# Side-chain substitutions in a minibinder against a LytR/CpsA/Psr domain protein

The target is the LytR/CpsA/Psr regulator C-terminal domain-containing protein from an unclassified Pseudonocardia.

Target sequence: MQVVNASSRSGLAGEVSETLNSLGFDVGEPESADQPTTETVIRFSPDQAAAAEVLRATVPSASEVPDPGSTNVLQLVLGQSFDDVVRAPSEPIALAAPTTEASAEPAVTCT

Starting minibinder sequence: SLFSEKMLRRVEEEARARGLSVEEAYERLREILRRRGLGGPRAERAIRAYIAASLLAGYKPPNQEEFVEEVARRVEEYLRRYASAS

Structure prediction before any mutation:
Amino acid sequence: MQVVNASSRSGLAGEVSETLNSLGFDVGEPESADQPTTETVIRFSPDQAAAAEVLRATVPSASEVPDPGSTNVLQLVLGQSFDDVVRAPSEPIALAAPTTEASAEPAVTCT
Amino acid sequence: SLFSEKMLRRVEEEARARGLSVEEAYERLREILRRRGLGGPRAERAIRAYIAASLLAGYKPPNQEEFVEEVARRVEEYLRRYASAS
């Protein structure tokens, strides 16, 4: 996937790309738009629709915009509306539920 | 692709932790969609993608049957919306 800086903020796409990569997304080199935009959008081809849903859950300020004429496209376009929220994919896992030994490895039963 | 090895391993861990079978869900979904005239390579890729997306986006089906039904609904909507992409 690609992150595109369509905001006035220098280096934003690089920072967001690094964060998304740390969350497990396979992110290419950051890009810049020729002109800034207002909206933050996720552009995706039909073959990427499921991935776009995960990305939208990660970047809640973004709106999904399908591009039905393309293939293998997934772009996060950061507009002036981007609110700096990039969060882990939803965590249905109870790992965040605090217990006494949160830092140690769990029991081997998970294998 | 969007899903790294790290995320795919996460998908398997999520399914195991909840007692869900990804392999059984995949096979059931292939048959469901085939019976509805929506089978084929694009549908099979969509099933894999929507199984993963359902687990990663925090959607928590309470059992295997509801998991299969939810993914079937999402994949059908996807295929009908993008049917010409067959």

All structures and outcomes described here come from computation, not from experiment.

## The central helix and its surroundings

Assuming the binder acquires isoleucine in place of Leu20, the complex is predicted to be less stable. Neither side chain at this loop position keeps contact with the target, and new packing of binder Tyr50 on target Ala49 does not explain the decline. The starting design remains the template, the best design so far, on which each trial is built and against which it is judged.

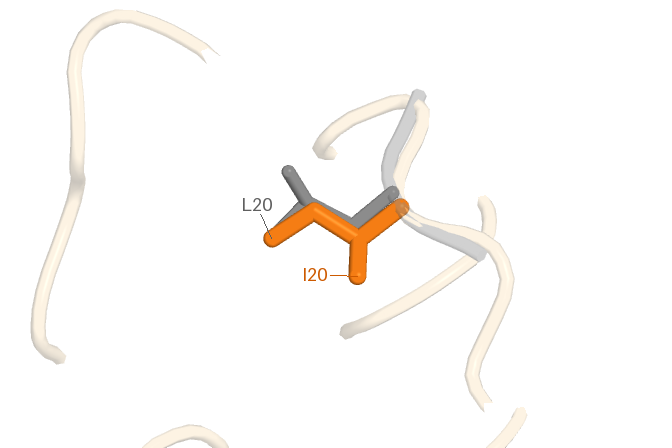
Isoleucine in place of binder Leu20, with the old side chain gray and the new one orange; target residues, blue in close-ups, are here too distant to appear. Here and below, any dashes link polar atoms that lie close in one sampled model; a bond that most other predictions lack is treated as absent in the text.

The mutant with valine in place of Glu14 and alanine in place of Leu56 looks, in the prediction, like a large step backward. In the template, binder Glu14 in helix 1 has no steady partner, while Leu56 in helix 3 rests against target Val54. The mutant cannot be placed on the target with confidence. Loss of the leucine's hydrophobic packing is a plausible cause, although this trial cannot separate the substitutions.

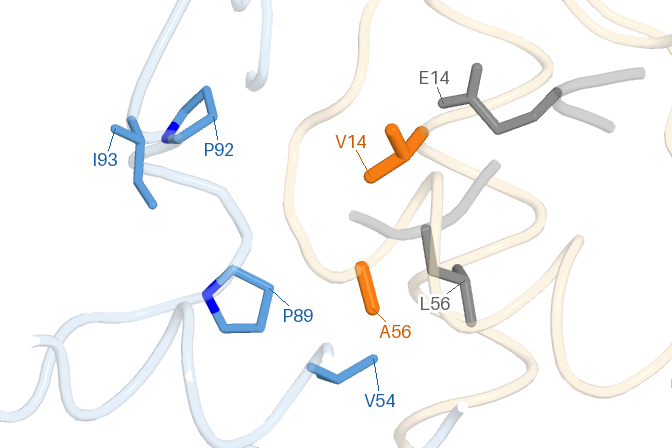
Alanine in place of binder Leu56 and valine in place of Glu14, with target Val54, Pro89, Pro92 and Ile93.

Computed against the template, tyrosine in place of Ala53 is strongly negative for binding. The methyl group of this helix 3 alanine packs against target Ala50, whereas the tyrosine variant has no reliable pose. Contact between alanines implies closely spaced helices, which probably leave no room for an aromatic ring.

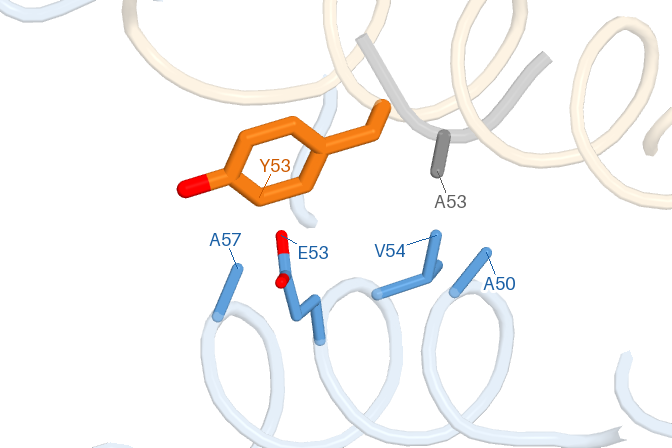
Tyrosine in place of binder Ala53, with target Ala50, Glu53, Val54 and Ala57.

According to the prediction, phenylalanine in place of Arg10 together with leucine in place of Ala53 makes the binder far worse at holding the target. Binder Arg10, in helix 1, has no persistent contact in the template, while Ala53 meets target Ala50. The variant's placement is again uncertain. Crowding at position 53 would agree with the tyrosine result, but the phenylalanine may contribute.

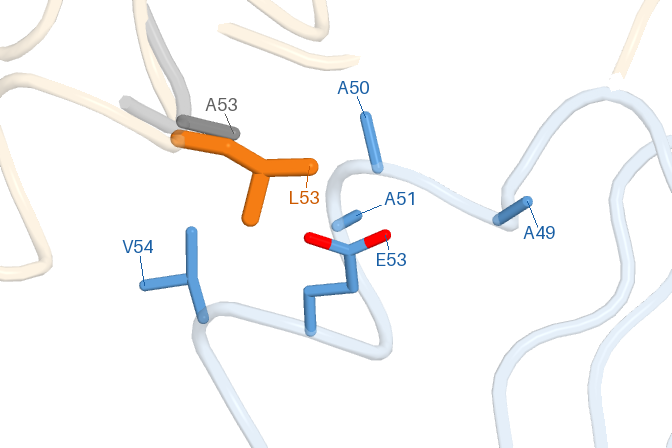
Leucine in place of binder Ala53, laid onto the template's pose, with target Ala49, Ala50, Ala51, Glu53 and Val54.

Following the introduction of glutamine in place of Leu56, the target is expected to be bound less well than by the template. The glutamine gives up packing on target Val54 for a hydrogen bond to the backbone of target Leu23, and the binder shifts. Its N-terminal contacts rearrange: Phe3, for example, leaves target Ala51 and meets target Phe25, which binder Met7 releases. A polar bond seems a poor exchange for hydrophobic cover of the valine.

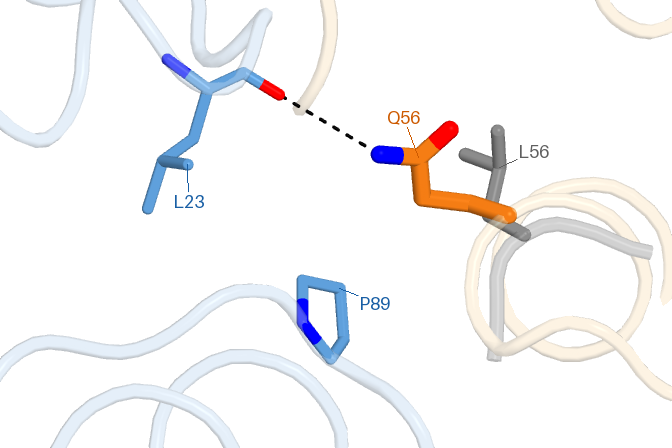
Glutamine in place of binder Leu56, with the template laid onto the new pose, beside target Leu23 and Pro89.

Assuming the binder acquires phenylalanine in place of Leu2 and isoleucine in place of Ala53, the modelled complex is much less stable. In the template, binder Leu2 in the N-terminal loop lies against target Met1, Ala51 and Leu74, and binder Ala53 against target Ala50. No trustworthy arrangement emerges for the variant. Neither substitution is isolated, but every design with a larger residue at position 53 has fared badly.

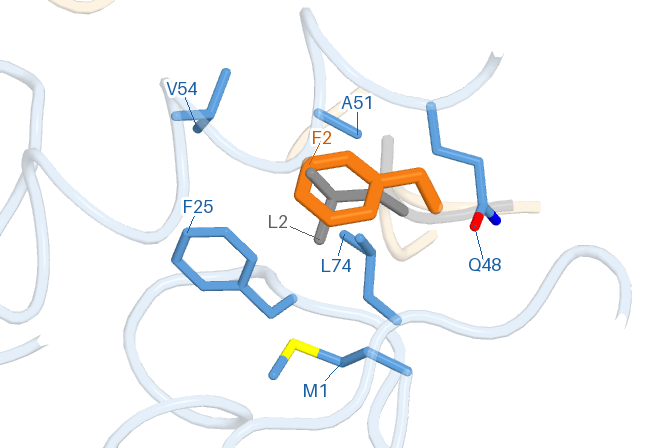
Phenylalanine in place of binder Leu2, with target Met1, Phe25, Gln48, Ala51, Val54 and Leu74.

## The flanking helices and the N-terminal loop

The mutant with tryptophan in place of Tyr78 looks like a step backward in predicted binding. This helix 4 tyrosine packs against target Ala49 and forms a hydrogen bond to the backbone of target Pro46. With tryptophan the pose is too doubtful for contacts to be read. The larger indole ring may fit poorly against this target loop.

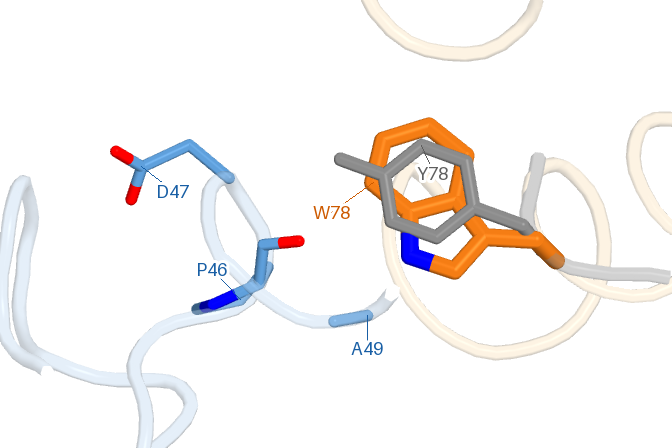
Tryptophan in place of binder Tyr78, laid onto the template's pose, with target Pro46, Asp47 and Ala49.

Computed against the template, valine in place of Glu14, now alone, is about neutral for binding. Unlike the glutamate, the valine reaches target Ser90, and binder Leu56 gains a backbone hydrogen bond to the same residue. These contacts bring no evident benefit, and the template is kept. The result does point to the alanine at position 56 as the likely liability in the earlier pair.

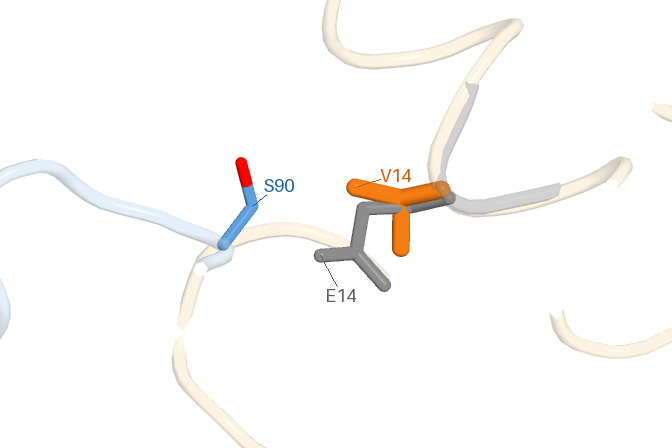
Valine in place of binder Glu14, with the template laid onto the new pose, beside target Ser90.

According to the prediction, histidine in place of Ser1 makes the binder worse at holding the target. The serine at the binder's N-terminus has no steady contact, and the histidine only grazes target Asp26. So faint a contact offers little explanation.

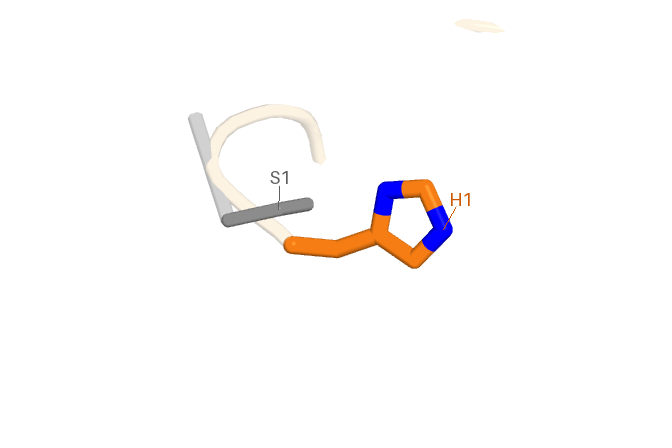
Histidine in place of binder Ser1, with no target residue near enough to be drawn.

Following the introduction of alanine in place of Leu2 and phenylalanine in place of Tyr78, the target is expected to be bound better than by the template. Binder Ala2 gives up the leucine's packing and forms a backbone-to-backbone hydrogen bond with target Asp26, while binder Ser4 gains a similar bond with target Gly24. Binder Phe3 adds packing on target Phe25, and binder Met7 on target Pro89. In helix 4, Phe78 lacks the tyrosine's hydrogen bond and rests against target Asp47.

The smaller residue at position 2 may let the loop lie along the target's main chain, though neither substitution can be credited alone. Both enter the template.

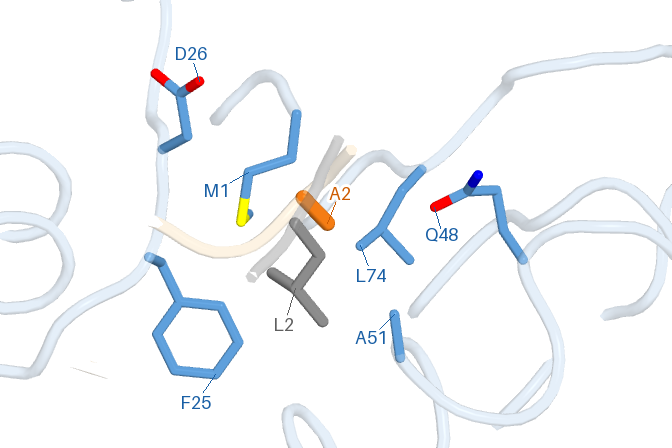
Alanine in place of binder Leu2, with target Met1, Phe25, Asp26, Gln48, Ala51 and Leu74.

## Around target Glu53 and Val54

Assuming the binder acquires leucine in place of Ala57, the complex is predicted to be more stable. The alanine, in helix 3, touches target Glu53, and the leucine extends that contact to target Val54. Binder Phe78 now settles on target Pro46 and Ala49. Meanwhile binder Met7 loses target Phe25 and Pro89, and binder Arg10 loses a hydrogen bond to the backbone of target Leu23. Fuller hydrophobic packing around the target helix appears to outweigh these losses, and Leu57 is carried forward.

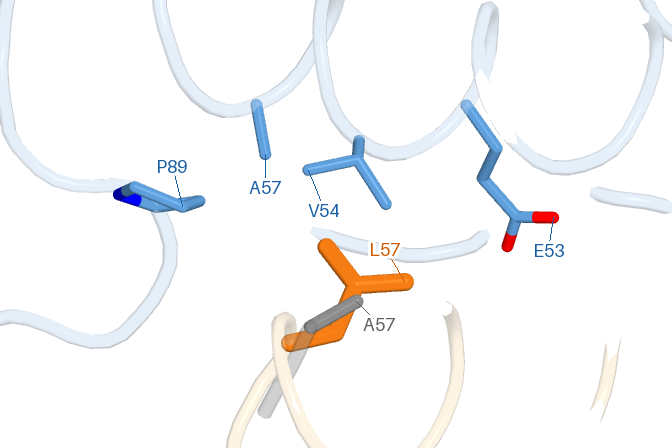
Leucine in place of binder Ala57, with the previous template laid onto the new pose, beside target Glu53, Val54, Ala57 and Pro89.

The mutant with isoleucine in place of Met7 and tyrosine in place of Arg74 looks, as modelled, like a major setback. Binder position 7 still meets target Gly24, but position 74, in helix 4, trades its salt bridge with target Glu53 for packing on target Ile93. The binder moves, its Leu57 leaves target Glu53, and its Ser4 side chain loses a hydrogen bond to target Gly24. Removal of the charge pair is the more obvious suspect, although a β-branched residue in helix 1 could also matter.

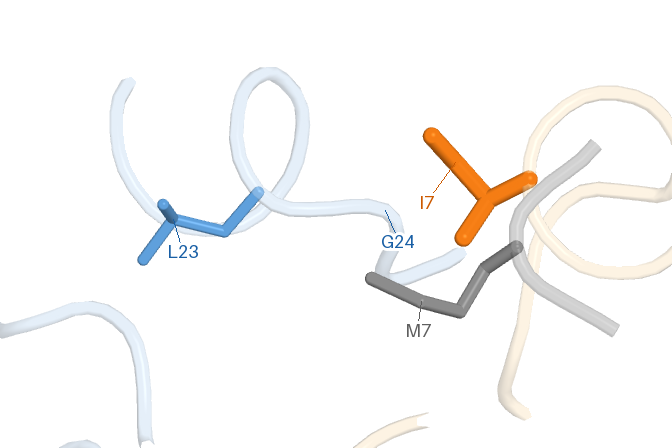
Isoleucine in place of binder Met7, with target Leu23 and Gly24.

Computed against the template, asparagine in place of Phe3 is strongly negative for binding. The ring reaches from the binder's N-terminal loop to target Phe25, Ala51 and Val54, and without it no dependable pose is found. A short polar amide presumably cannot cover this hydrophobic patch, where a target loop meets the helix.

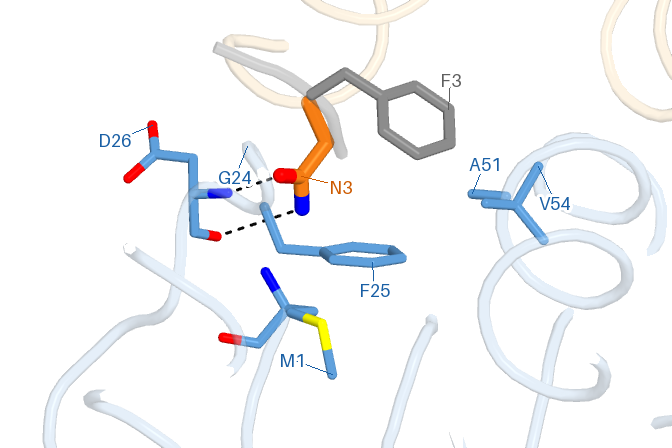
Asparagine in place of binder Phe3, with target Met1, Gly24, Phe25, Asp26, Ala51 and Val54.

## Helix 4 and the rim of the interface

According to the prediction, leucine in place of Arg81 makes the binder far worse at holding the target. Neither residue at this helix 4 position makes a lasting contact with the target, so the contacts leave this large effect unexplained.

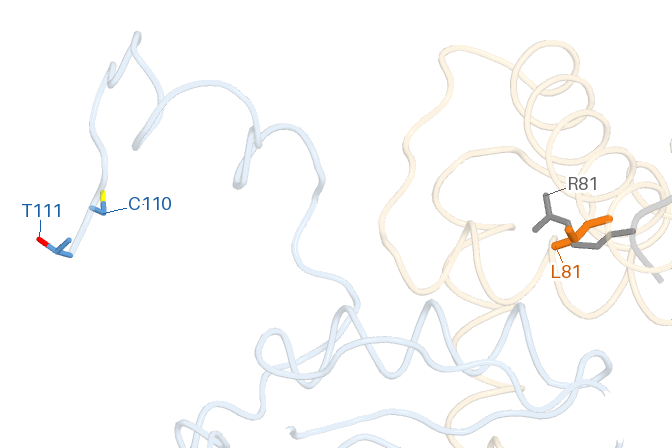
Leucine in place of binder Arg81, with target Cys110 and Thr111.

Following the introduction of leucine in place of Phe78, the target is expected to be bound much less well than by the template. The phenylalanine spans target Pro46 and Ala49, whereas the leucine retains only Ala49. Aromatic faces pack favorably against proline rings, which may account for the difference. Together with the tryptophan trial, this suggests that the site suits a six-membered aromatic ring.

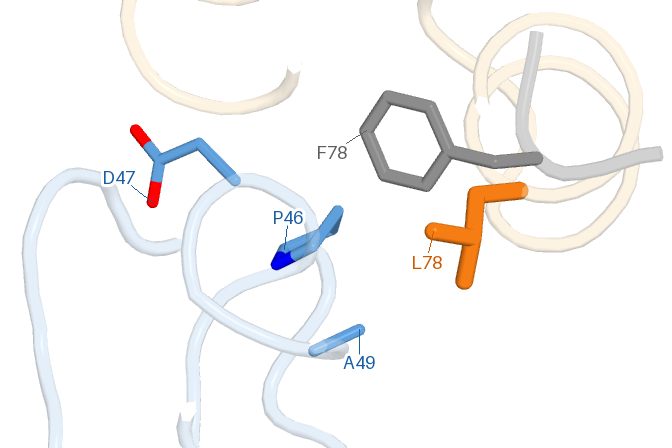
Leucine in place of binder Phe78, with target Pro46, Asp47 and Ala49.

Assuming the binder acquires leucine in place of Glu14, the modelled complex is about as stable as before. Neither side chain engages the target steadily, although binder Met7 regains target Phe25. As with valine, this helix 1 position seems to tolerate a hydrophobic residue without profiting from it, and Glu14 stays.

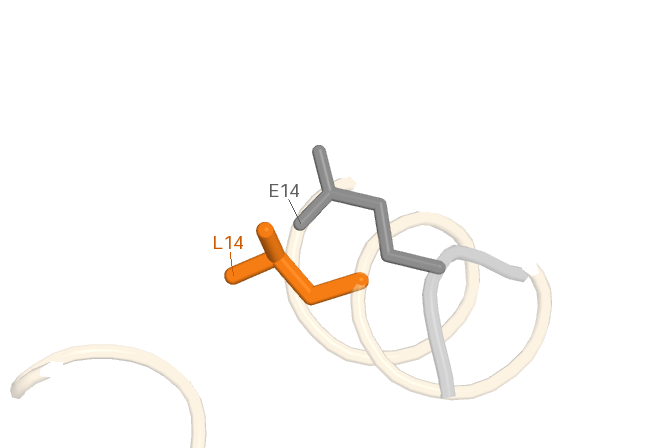
Leucine in place of binder Glu14, with no target residue close enough to appear.

The mutant with arginine in place of Pro62 looks like an improvement in predicted binding. This binder loop position has no steady target contact before or after, and the side chain of binder Ser4 loses its hydrogen bond to the backbone of target Gly24. The contacts do not explain the gain. A freer loop or long-range attraction to the acidic target is possible, but conjectural. Arg62 joins the template.

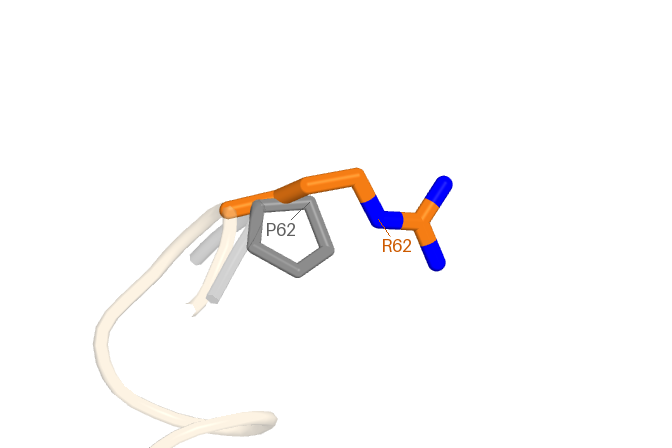
Arginine in place of binder Pro62, with the previous template laid onto the new pose and no target residue in range.

Computed against the template, glycine in place of Ala49 is negative for binding. Both binder residues only brush target Ala50, so the contacts scarcely differ. Glycine favors helices much less than alanine does and may loosen helix 3. The alanine is retained.

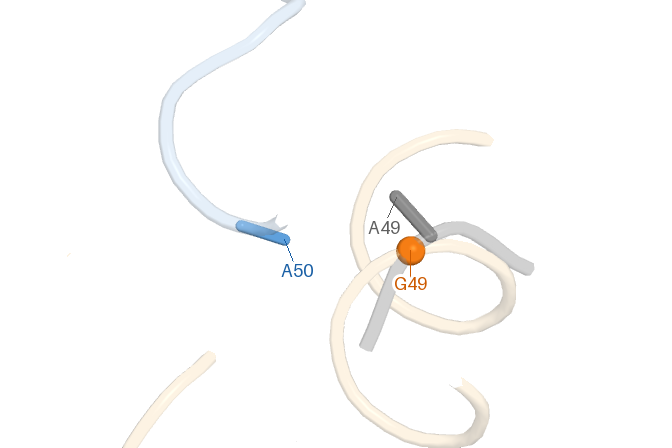
Glycine in place of binder Ala49, with target Ala50.

According to the prediction, alanine in place of Ser84 makes the binder neither appreciably better nor worse at holding the target. The position lies in the binder's C-terminal loop and has no steady contact in either form. The template is unchanged.

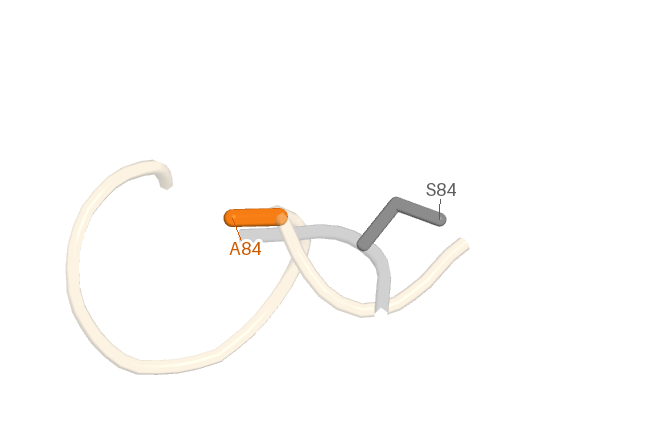
Alanine in place of binder Ser84, with no target residue near enough to be shown.

## The interface as a whole

The best design carries alanine in place of Leu2, leucine in place of Ala57, arginine in place of Pro62 and phenylalanine in place of Tyr78. It is predicted to bind far better than the starting design, and its interface is modelled with confidence.

Final sequence: SAFSEKMLRRVEEEARARGLSVEEAYERLREILRRRGLGGPRAERAIRAYIAASLLLGYKPRNQEEFVEEVARRVEEFLRRYASAS

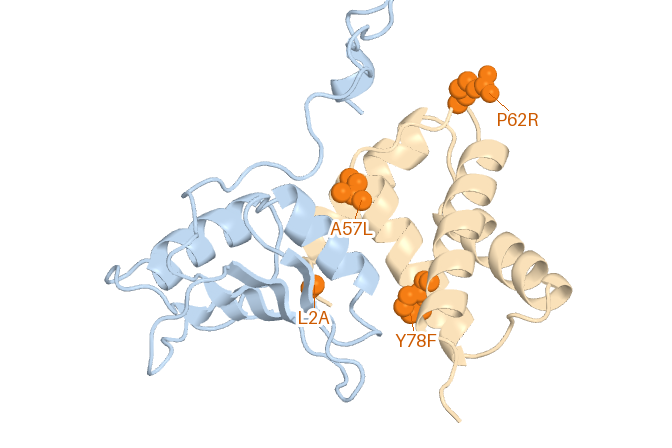
The final complex, with the target pale blue, the binder pale orange and the side chains that differ from the start as orange spheres.

The predictions favor a binder that covers the target helix from Ala49 to Val54 with hydrophobic side chains of well-matched size. Binder position 53, opposite target Ala50, appears to need a residue as small as alanine, while leucines at binder positions 56 and 57 cover target Val54. On one flank, binder Phe3 lies across target Phe25, Ala51 and Val54, and the backbones of binder Ala2 and Ser4 pair with target Asp26 and Gly24. On the other, binder Phe78 and the unvaried Tyr82 lie against target Pro46, and binder Arg74 supplies a positive charge for target Glu53. Arginine is also favored at binder positions 62 and 81, for reasons the contacts do not reveal.

The same predictions argue against bulk at binder position 53, polar replacements for Phe3 or Leu56, leucine or tryptophan at 78, and glycine at 49. On the less direct evidence of paired substitutions, they also discourage shortening Leu56 or removing the charge of Arg74.